The target is a bacterial phytanoyl-CoA dioxygenase.

Target sequence: MLEAQGFVLVPGVLQPAECSALAHDLNANMQAPDRGGHRAHSASGGQRDLLNRPWCQALARRLQQCPALADLLLASAVAVQCTYFEKTPARNWLVPLHQDLSIPVAERVDAPDLNGWSDKDGTLFVQPPAPLLQTLLAVRLHIDPCHADDGPLRVVPASHTQGVLAADAARALRDRAGDVPCLADAGTALVMRPLLLHASCKTSGTSKRRVLHFVFGPAQLPWGLRWRGAVVD

Starting binder sequence: MTDEEIKEKLEELKKYFPGLEDKLVFDLLVERLKGVVEQVDDPDDARTNFYFFMWELGGDISDEEALEKAFQVFLKVWQEAKAQ

A model of the two together, with the target as the first chain:
Amino acid sequence: MLEAQGFVLVPGVLQPAECSALAHDLNANMQAPDRGGHRAHSASGGQRDLLNRPWCQALARRLQQCPALADLLLASAVAVQCTYFEKTPARNWLVPLHQDLSIPVAERVDAPDLNGWSDKDGTLFVQPPAPLLQTLLAVRLHIDPCHADDGPLRVVPASHTQGVLAADAARALRDRAGDVPCLADAGTALVMRPLLLHASCKTSGTSKRRVLHFVFGPAQLPWGLRWRGAVVD
Amino acid sequence: MTDEEIKEKLEELKKYFPGLEDKLVFDLLVERLKGVVEQVDDPDDARTNFYFFMWELGGDISDEEALEKAFQVFLKVWQEAKAQ
Repeated sequence: MLEAQGFVLVPGVLQPAECSALAHDLNANMQAPDRGGHRAHSASGGQRDLLNRPWCQALARRLQQCPALADLLLASAVAVQCTYFEKTPARNWLVPLHQDLSIPVAERVDAPDLNGWSDKDGTLFVQPPAPLLQTLLAVRLHIDPCHADDGPLRVVPASHTQGVLAADAARALRDRAGDVPCLADAGTALVMRPLLLHASCKTSGTSKRRVLHFVFGPAQLPWGLRWRGAVVD
Repeated sequence: MTDEEIKEKLEELKKYFPGLEDKLVFDLLVERLKGVVEQVDDPDDARTNFYFFMWELGGDISDEEALEKAFQVFLKVWQEAKAQ
């Protein structure tokens, strides 16, 4: 299923009470205090670099040890990224068809295969070659339900095996193969191969669509690269 | 409006966000913004998407004045493309 289609939905990774507790803690712990009573910066889609937080490290270890994910995550894989996404009326975006191409690293390394360097909120990212990206696995953990009107992620099944695709080729593949919505109850993980083509629509539903997007990968990187913050035991 | 014309007009974004000087990062942002031109018909939605992609790809968005000025660059491109 995962290898053939590039994705799979795994229900019951968190129980409803656990999702509620996590949502409460996220609201309390992630936002810097707003001195004027205002919300944090409204343009932000969420928060990056969460693996530096003890709660996120603990959740990553739990996911790696989760029986429901055991056939999907290699025992040697470690969490290497976690990003929180949340939609609000002021942050109700769509994302056109794309692939995830960048990884967070500790320092710049000058190598011909490493390009696309960027600094995002103090975290350094690079676009490595497709073979490295193919070693990664995304685990998108749903804190809230995501039903048909909640702007679910749409994926192009089996689109993960053709390397990095130019925009025209990506659209042509979607036109031939179609796309499907990833509908999820709270506590469901969407597990994705990294080069899977995906997009999302704006939400018109009532869900906040809060997700924790984890990436798992090898503990060691080539070229002398080091992860920004891998969760090793 | 051609893809090349959109990309040329979006070069001005680099003066607000130096991280866009990397060719692969800039090219990725341009592809995302072309998607907004194709799929978004409301200027408030265009703003929301632009801000999100600047957060996702463009770097530090904490300077709200720079972010809004950069959006005005994109808004002009978006308006020209919609006028066809």

All structures and binding outcomes described here come from a model that predicts structure, and none has been measured.

## Design 1: V25T

Binder V25, in helix 2, rests against target G116. With V25T, predicted binding is weaker. The complex cannot be modelled reliably, so it is only a guess that the added hydroxyl spoils a nonpolar contact. The starting sequence remains the working design.

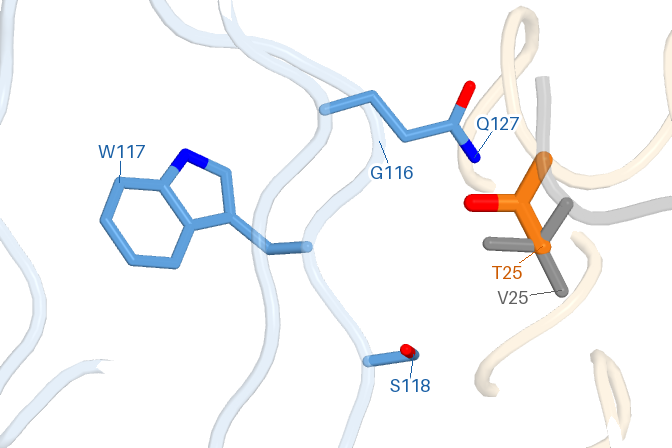
V25T, with the old side chain in gray, the new one in orange and target G116, W117, S118 and Q127 in blue. Each close-up shows one of several predicted models, with close polar atoms joined by dashes; only those that persist from model to model count as bonds in the text.

## Design 2: R32H

R32H replaces a helix 2 arginine that lies against target H98. Predicted binding is much stronger, and this becomes the working design.

H32 meets target L94 and P96, and the binder repositions. Its L28 reaches target H98 and its E31 forms a salt bridge with target R171, although its K34 also nears that positive charge. Binder D22 and L24 lose their contacts with target N115 through W117. A compact ring may suit the nonpolar L94/P96 surface better than a long, charged side chain.

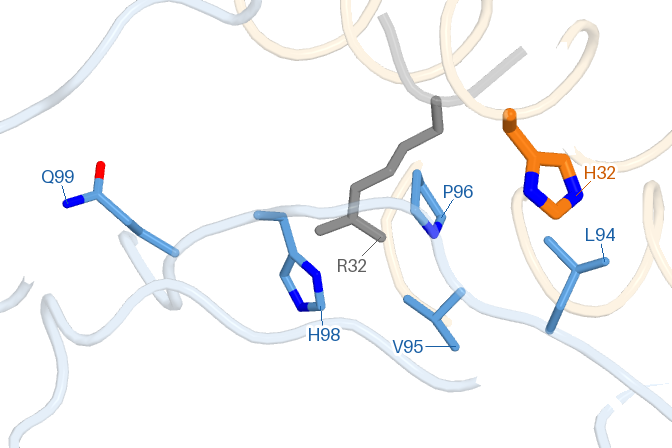
R32H beside target L94, V95, P96 and H98.

## Design 3: Q39Y

Binder Q39, in helix 2, touches target L94. Q39Y leaves predicted binding essentially unchanged and is not kept. Tyrosine also contacts that leucine, but binder H32 and V36 lose it, so the ring may simply trade one contact for others.

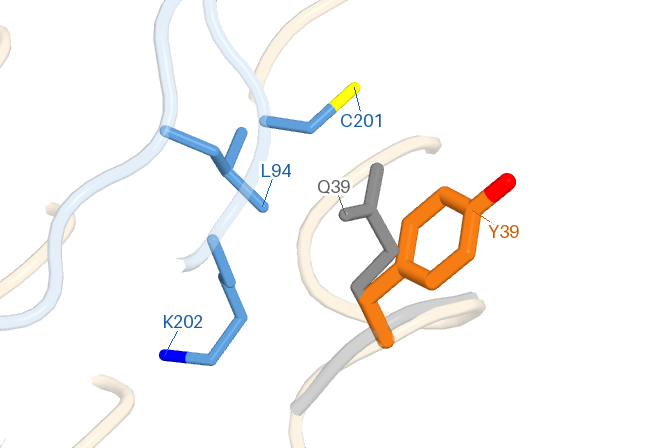
Q39Y with target L94, C201 and K202.

## Design 4: L28F+H32Q

Both changes fall in helix 2, where L28 contacts target H98 and H32 contacts target L94 and P96. The pair makes predicted binding much weaker and is dropped.

F28 still meets target H98, while Q32 retains only P96. The binder moves, recovering its early contacts around target G116 but separating its V36 from target L94. Either the bulkier phenylalanine or the missing histidine ring could be responsible.

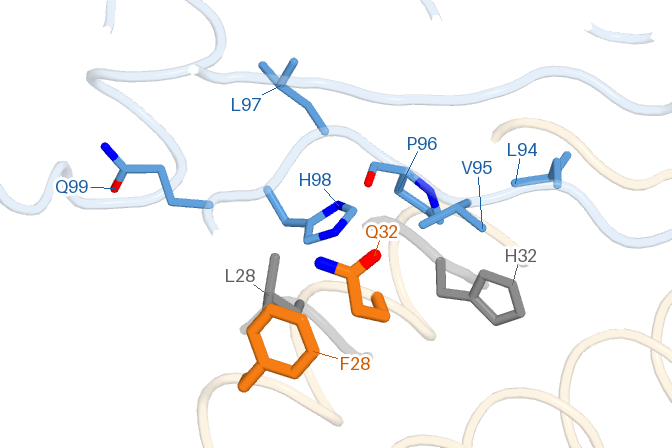
L28F+H32Q along target L94 through Q99.

## Design 5: G19R+D60N

These are binder loop positions. G19 has no consistent partner, while D60 shares a backbone hydrogen bond with target D119 and sits near the negative charges of target D119 and D121. Predicted binding strengthens, and both changes enter the working design.

R19 reaches target G116 and S118, and N60 keeps the backbone bond without the charge. Binder L24 also gains target A166. Relieved repulsion and added contact are both plausible causes, and this design cannot separate them.

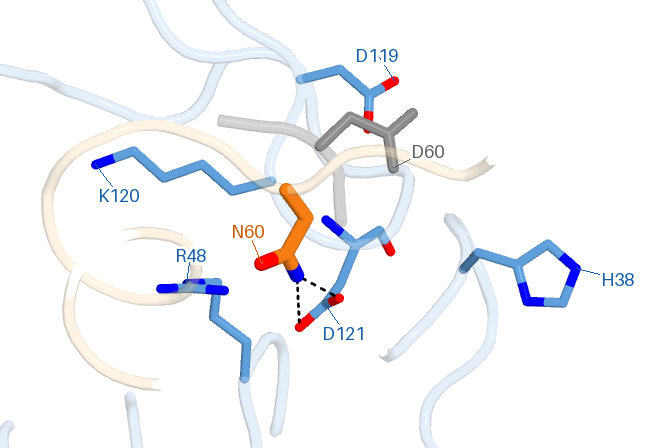
D60N near target D119, K120 and D121.

## Design 6: T48Q+W55Q

In helix 3, binder T48 touches target R91. Binder W55 lies across target G46, Q47, R48 and F85 and hydrogen bonds to R48 and D121. With both changed to glutamine, predicted binding is much weaker, so neither is kept.

Q48 makes a backbone hydrogen bond to target W93, but Q55 only grazes target A43, K120 and D121. Binder F52 also loses target G45 and F85. Removing the broad indole ring is the likelier cause, though it is not tested alone.

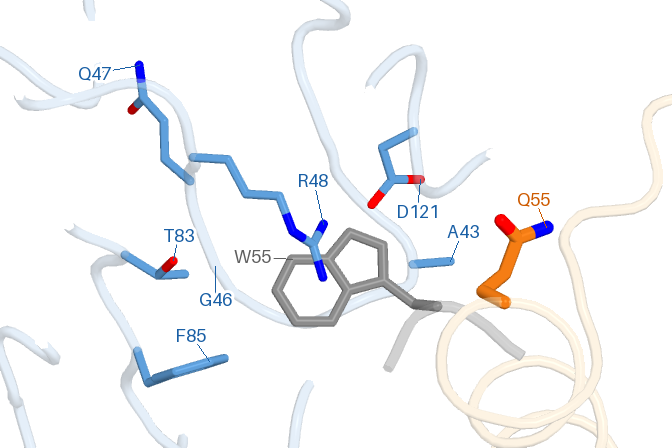
W55Q among target G46, Q47, R48, F85 and D121.

## Design 7: F52L

Binder F52, in helix 3, nestles against target G45, F85, W93 and V95. F52L weakens predicted binding and is set aside. Of those partners leucine keeps only W93, meeting target A43, S44 and R91 instead. It probably cannot span the hydrophobic patch as the phenyl ring does.

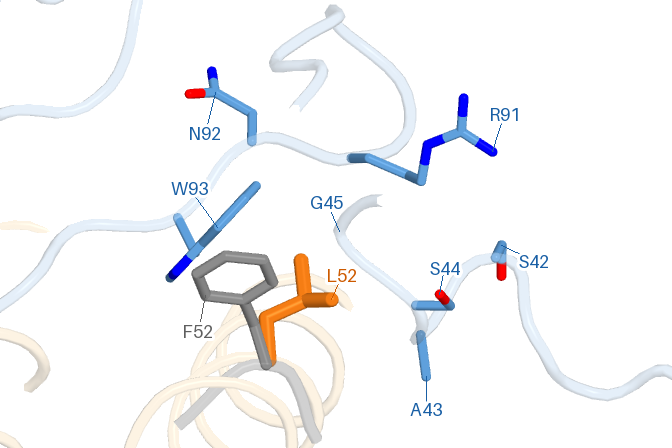
F52L with target A43, S44, R91 and W93.

## Design 8: E56M

Binder E56, in helix 3, forms a salt bridge with target R48 and touches F85, but also lies near the target's acidic D100. Its backbone bonds to target K120. Predicted binding is stronger with E56M, which joins the working design.

Methionine keeps the backbone bond and settles against target V95. The salt bridge is gone, which suggests that nonpolar contact and relief from charge repulsion are worth more here.

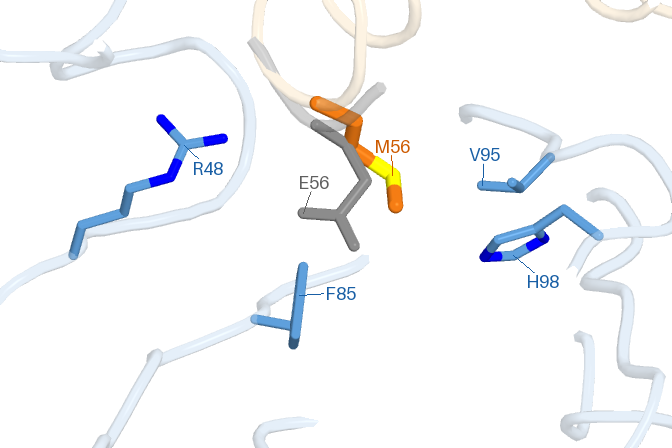
E56M amid target R48, F85, V95 and H98.

## Design 9: Y51I+M56S

In helix 3, binder Y51 only brushes target H38, while M56 contacts target V95. Together the changes give weaker predicted binding, and the working design stands. I51 gains target A43, and S56 keeps the backbone bond to target K120 but loses V95. Serine may be too short and polar, although Y51I could contribute.

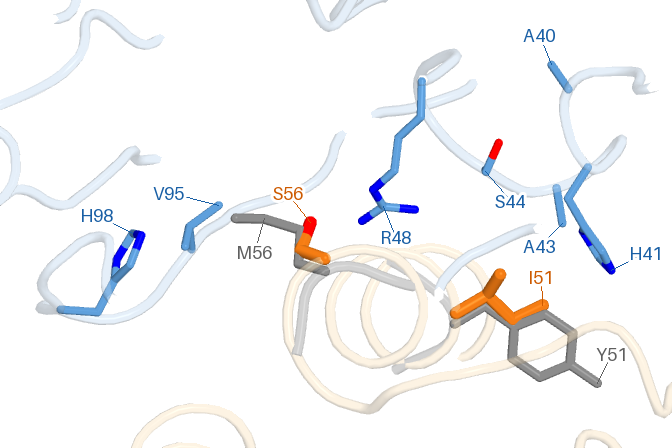
Y51I+M56S with target A43, R48, V95 and H98.

## Design 10: E64M

Binder E64, in helix 4, makes marginal contact with target H38. Predicted binding is about level after E64M, and the change is not adopted. Binder M64 and I61 both gain target H41, but this peripheral contact appears to add little.

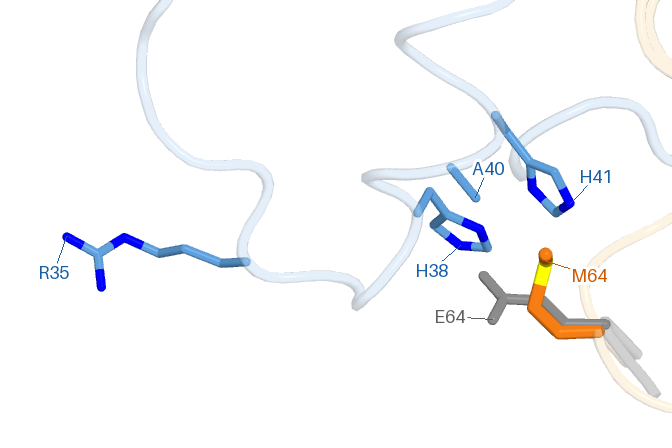
E64M near target R35, H38, A40 and H41.

## Design 11: N49R+E64L

Binder N49, in helix 3, hydrogen bonds to the backbone of target N92 and L94 and leans on W93. Binder E64 skims target H38. Much weaker predicted binding follows, and the pair is discarded.

No dependable arrangement emerges, so the new contacts are unknown. Arginine probably cannot reproduce the short-range bonds of asparagine's amide, but a cost from E64L is not excluded.

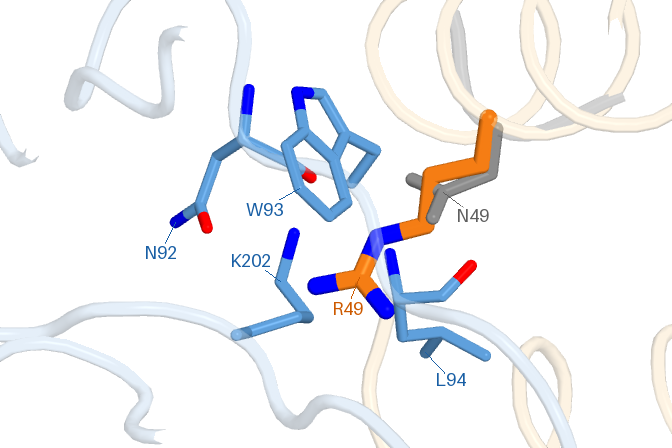
N49R overlaid on the earlier design's pose, with target N92, W93, L94 and K202.

## Design 12: L24F+V36W

Two helix 2 residues are enlarged: L24, which touches target A166, and V36, which touches target L94. Predicted binding weakens sharply, and neither change is retained. The binder's placement is too uncertain to read contacts from. Either ring might crowd the interface or disturb the binder's own fold.

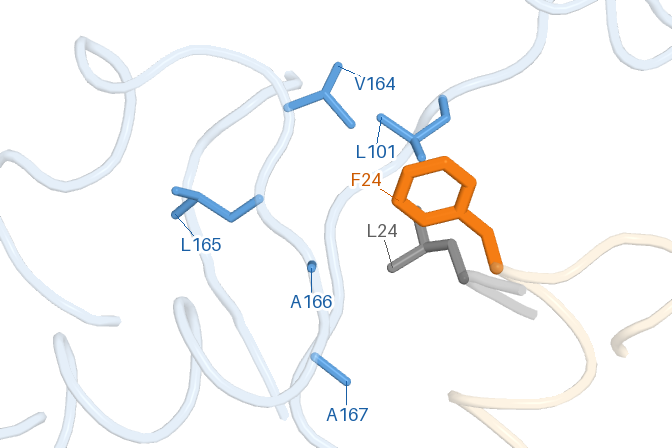
L24F with target L101, V164, L165, A166 and A167.

## Design 13: F52A

F52A removes the binder ring that now spans target S44, G45, F85, W93 and V95. The result is weaker predicted binding, so F52 stays. Alanine reaches only target W93, and binder N60 loses its backbone bond to target D119. As with leucine, a smaller side chain seems to leave the patch underfilled.

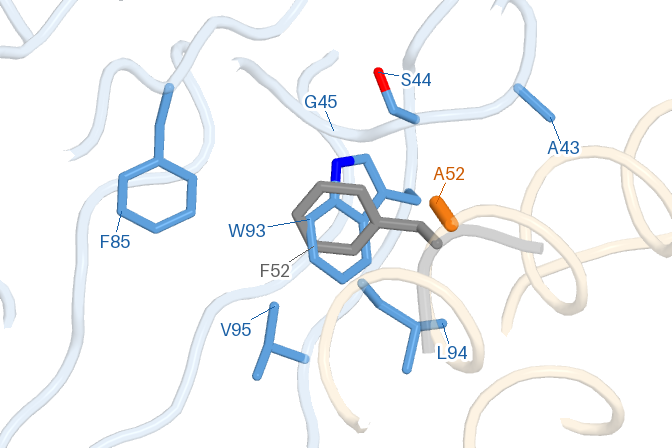
F52A among target S44, G45, F85, W93 and V95.

## Design 14: Q39T

Q39T shortens the helix 2 side chain lying on target L94. Predicted binding hardly differs, and Q39 is retained. Threonine makes only glancing contact with target L94 and K202. Taken with Q39Y, this suggests that the position contributes little.

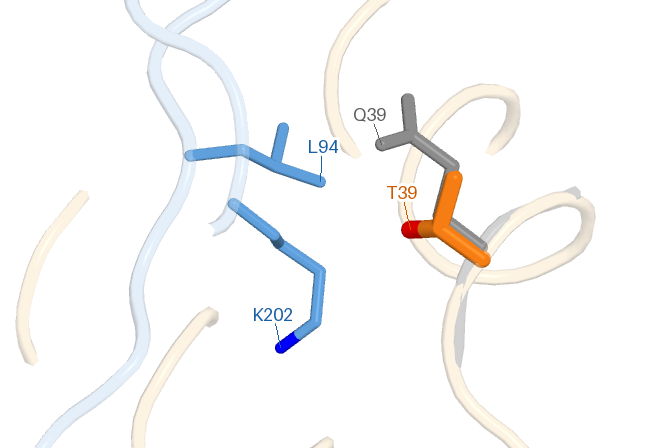
Q39T next to target L94 and K202.

## Design 15: T48D

T48D puts an acid in helix 3, where threonine contacts target R91. Predicted binding stays much the same, and the change is not carried forward. Aspartate finds no lasting partner, not even that arginine, and binder N49 loses its bond to target N92 while I61 gains target H41. The threonine contact appears dispensable.

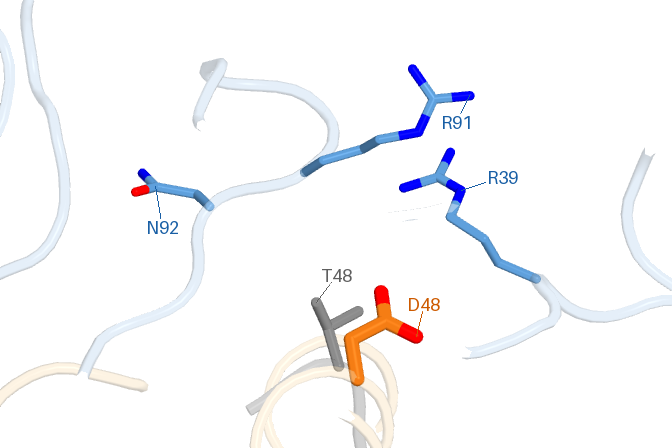
T48D with target R39, R91 and N92.

## Design 16: E64S

E64S trims the helix 4 glutamate at the fringe of target H38. There is no appreciable change in predicted binding, and the working design keeps E64. Serine does not consistently reach the target, which fits a position outside the main interface.

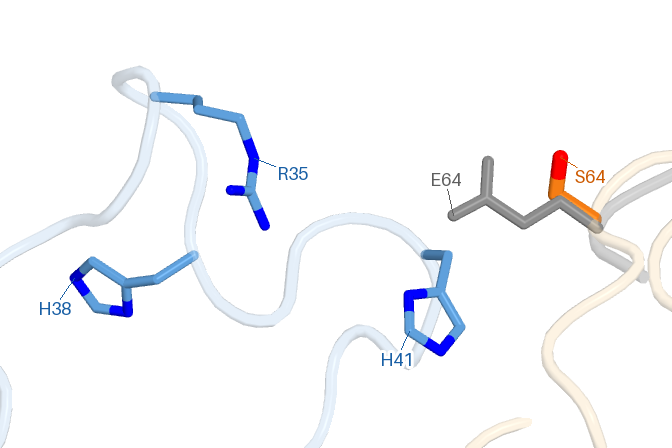
E64S near target R35, H38 and H41.

## Design 17: V40L+E64Q

Binder V40, in a loop, sits against target K202, while E64 lightly meets target H38. Predicted binding comes out weaker, and both changes are dropped.

L40 contacts target L94 instead, and Q64 has no regular partner. Target K202 gains a hydrogen bond from the backbone of binder Q39 but loses its salt bridge with binder D45. Since single changes at position 64 make little difference, V40L is the likelier cause, though it is not isolated.

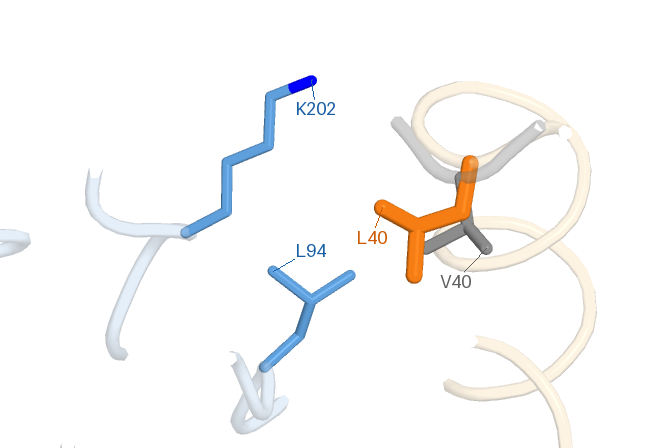
V40L beside target L94 and K202.

## Final design

The best design is G19R+R32H+E56M+D60N. Its predicted binding is much stronger than that of the start, and its interface is modelled with confidence.

Final binder sequence: MTDEEIKEKLEELKKYFPRLEDKLVFDLLVEHLKGVVEQVDDPDDARTNFYFFMWMLGGNISDEEALEKAFQVFLKVWQEAKAQ

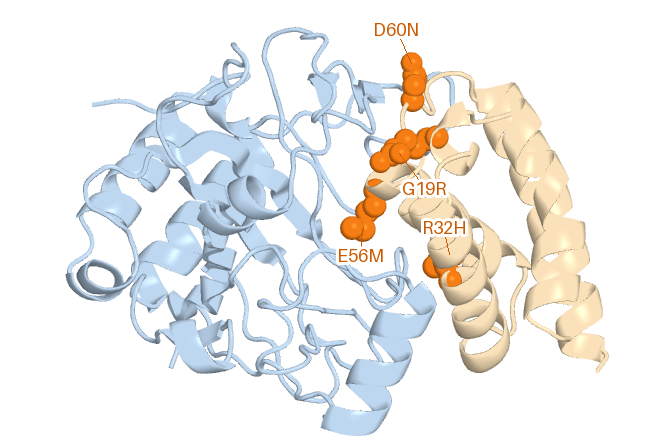
The whole final complex, with the target in pale blue, the binder in pale orange and the side chains that differ from the start as orange spheres.

## What the target wants

The predictions favor a binder whose helix 3 presents large hydrophobic side chains: phenylalanine at 52 for target F85, W93 and V95, methionine at 56 for V95, and probably tryptophan at 55 for target G46 through R48 and F85. A short amide at binder position 49 appears to anchor this helix to the backbone of target N92 and L94. The evidence for 49 and 55 comes from paired changes.

On helix 2, they favor histidine at 32 against target P96, with aliphatic residues at 24, 28 and 36 facing target A166, H98 and L94. Around this core, binder E31 and D45 pair with target R171 and K202. Arginine at 19, near target G116, and neutral asparagine at 60, beside target D119 and D121, are favored together. Binder positions 39, 48 and 64 tolerate the single changes tried.

The predictions argue against shrinking binder F52 or placing threonine at 25. Less certainly, they discourage smaller polar residues at 55 and 56, arginine at 49, and extra bulk at 24, 28, 36 or 40.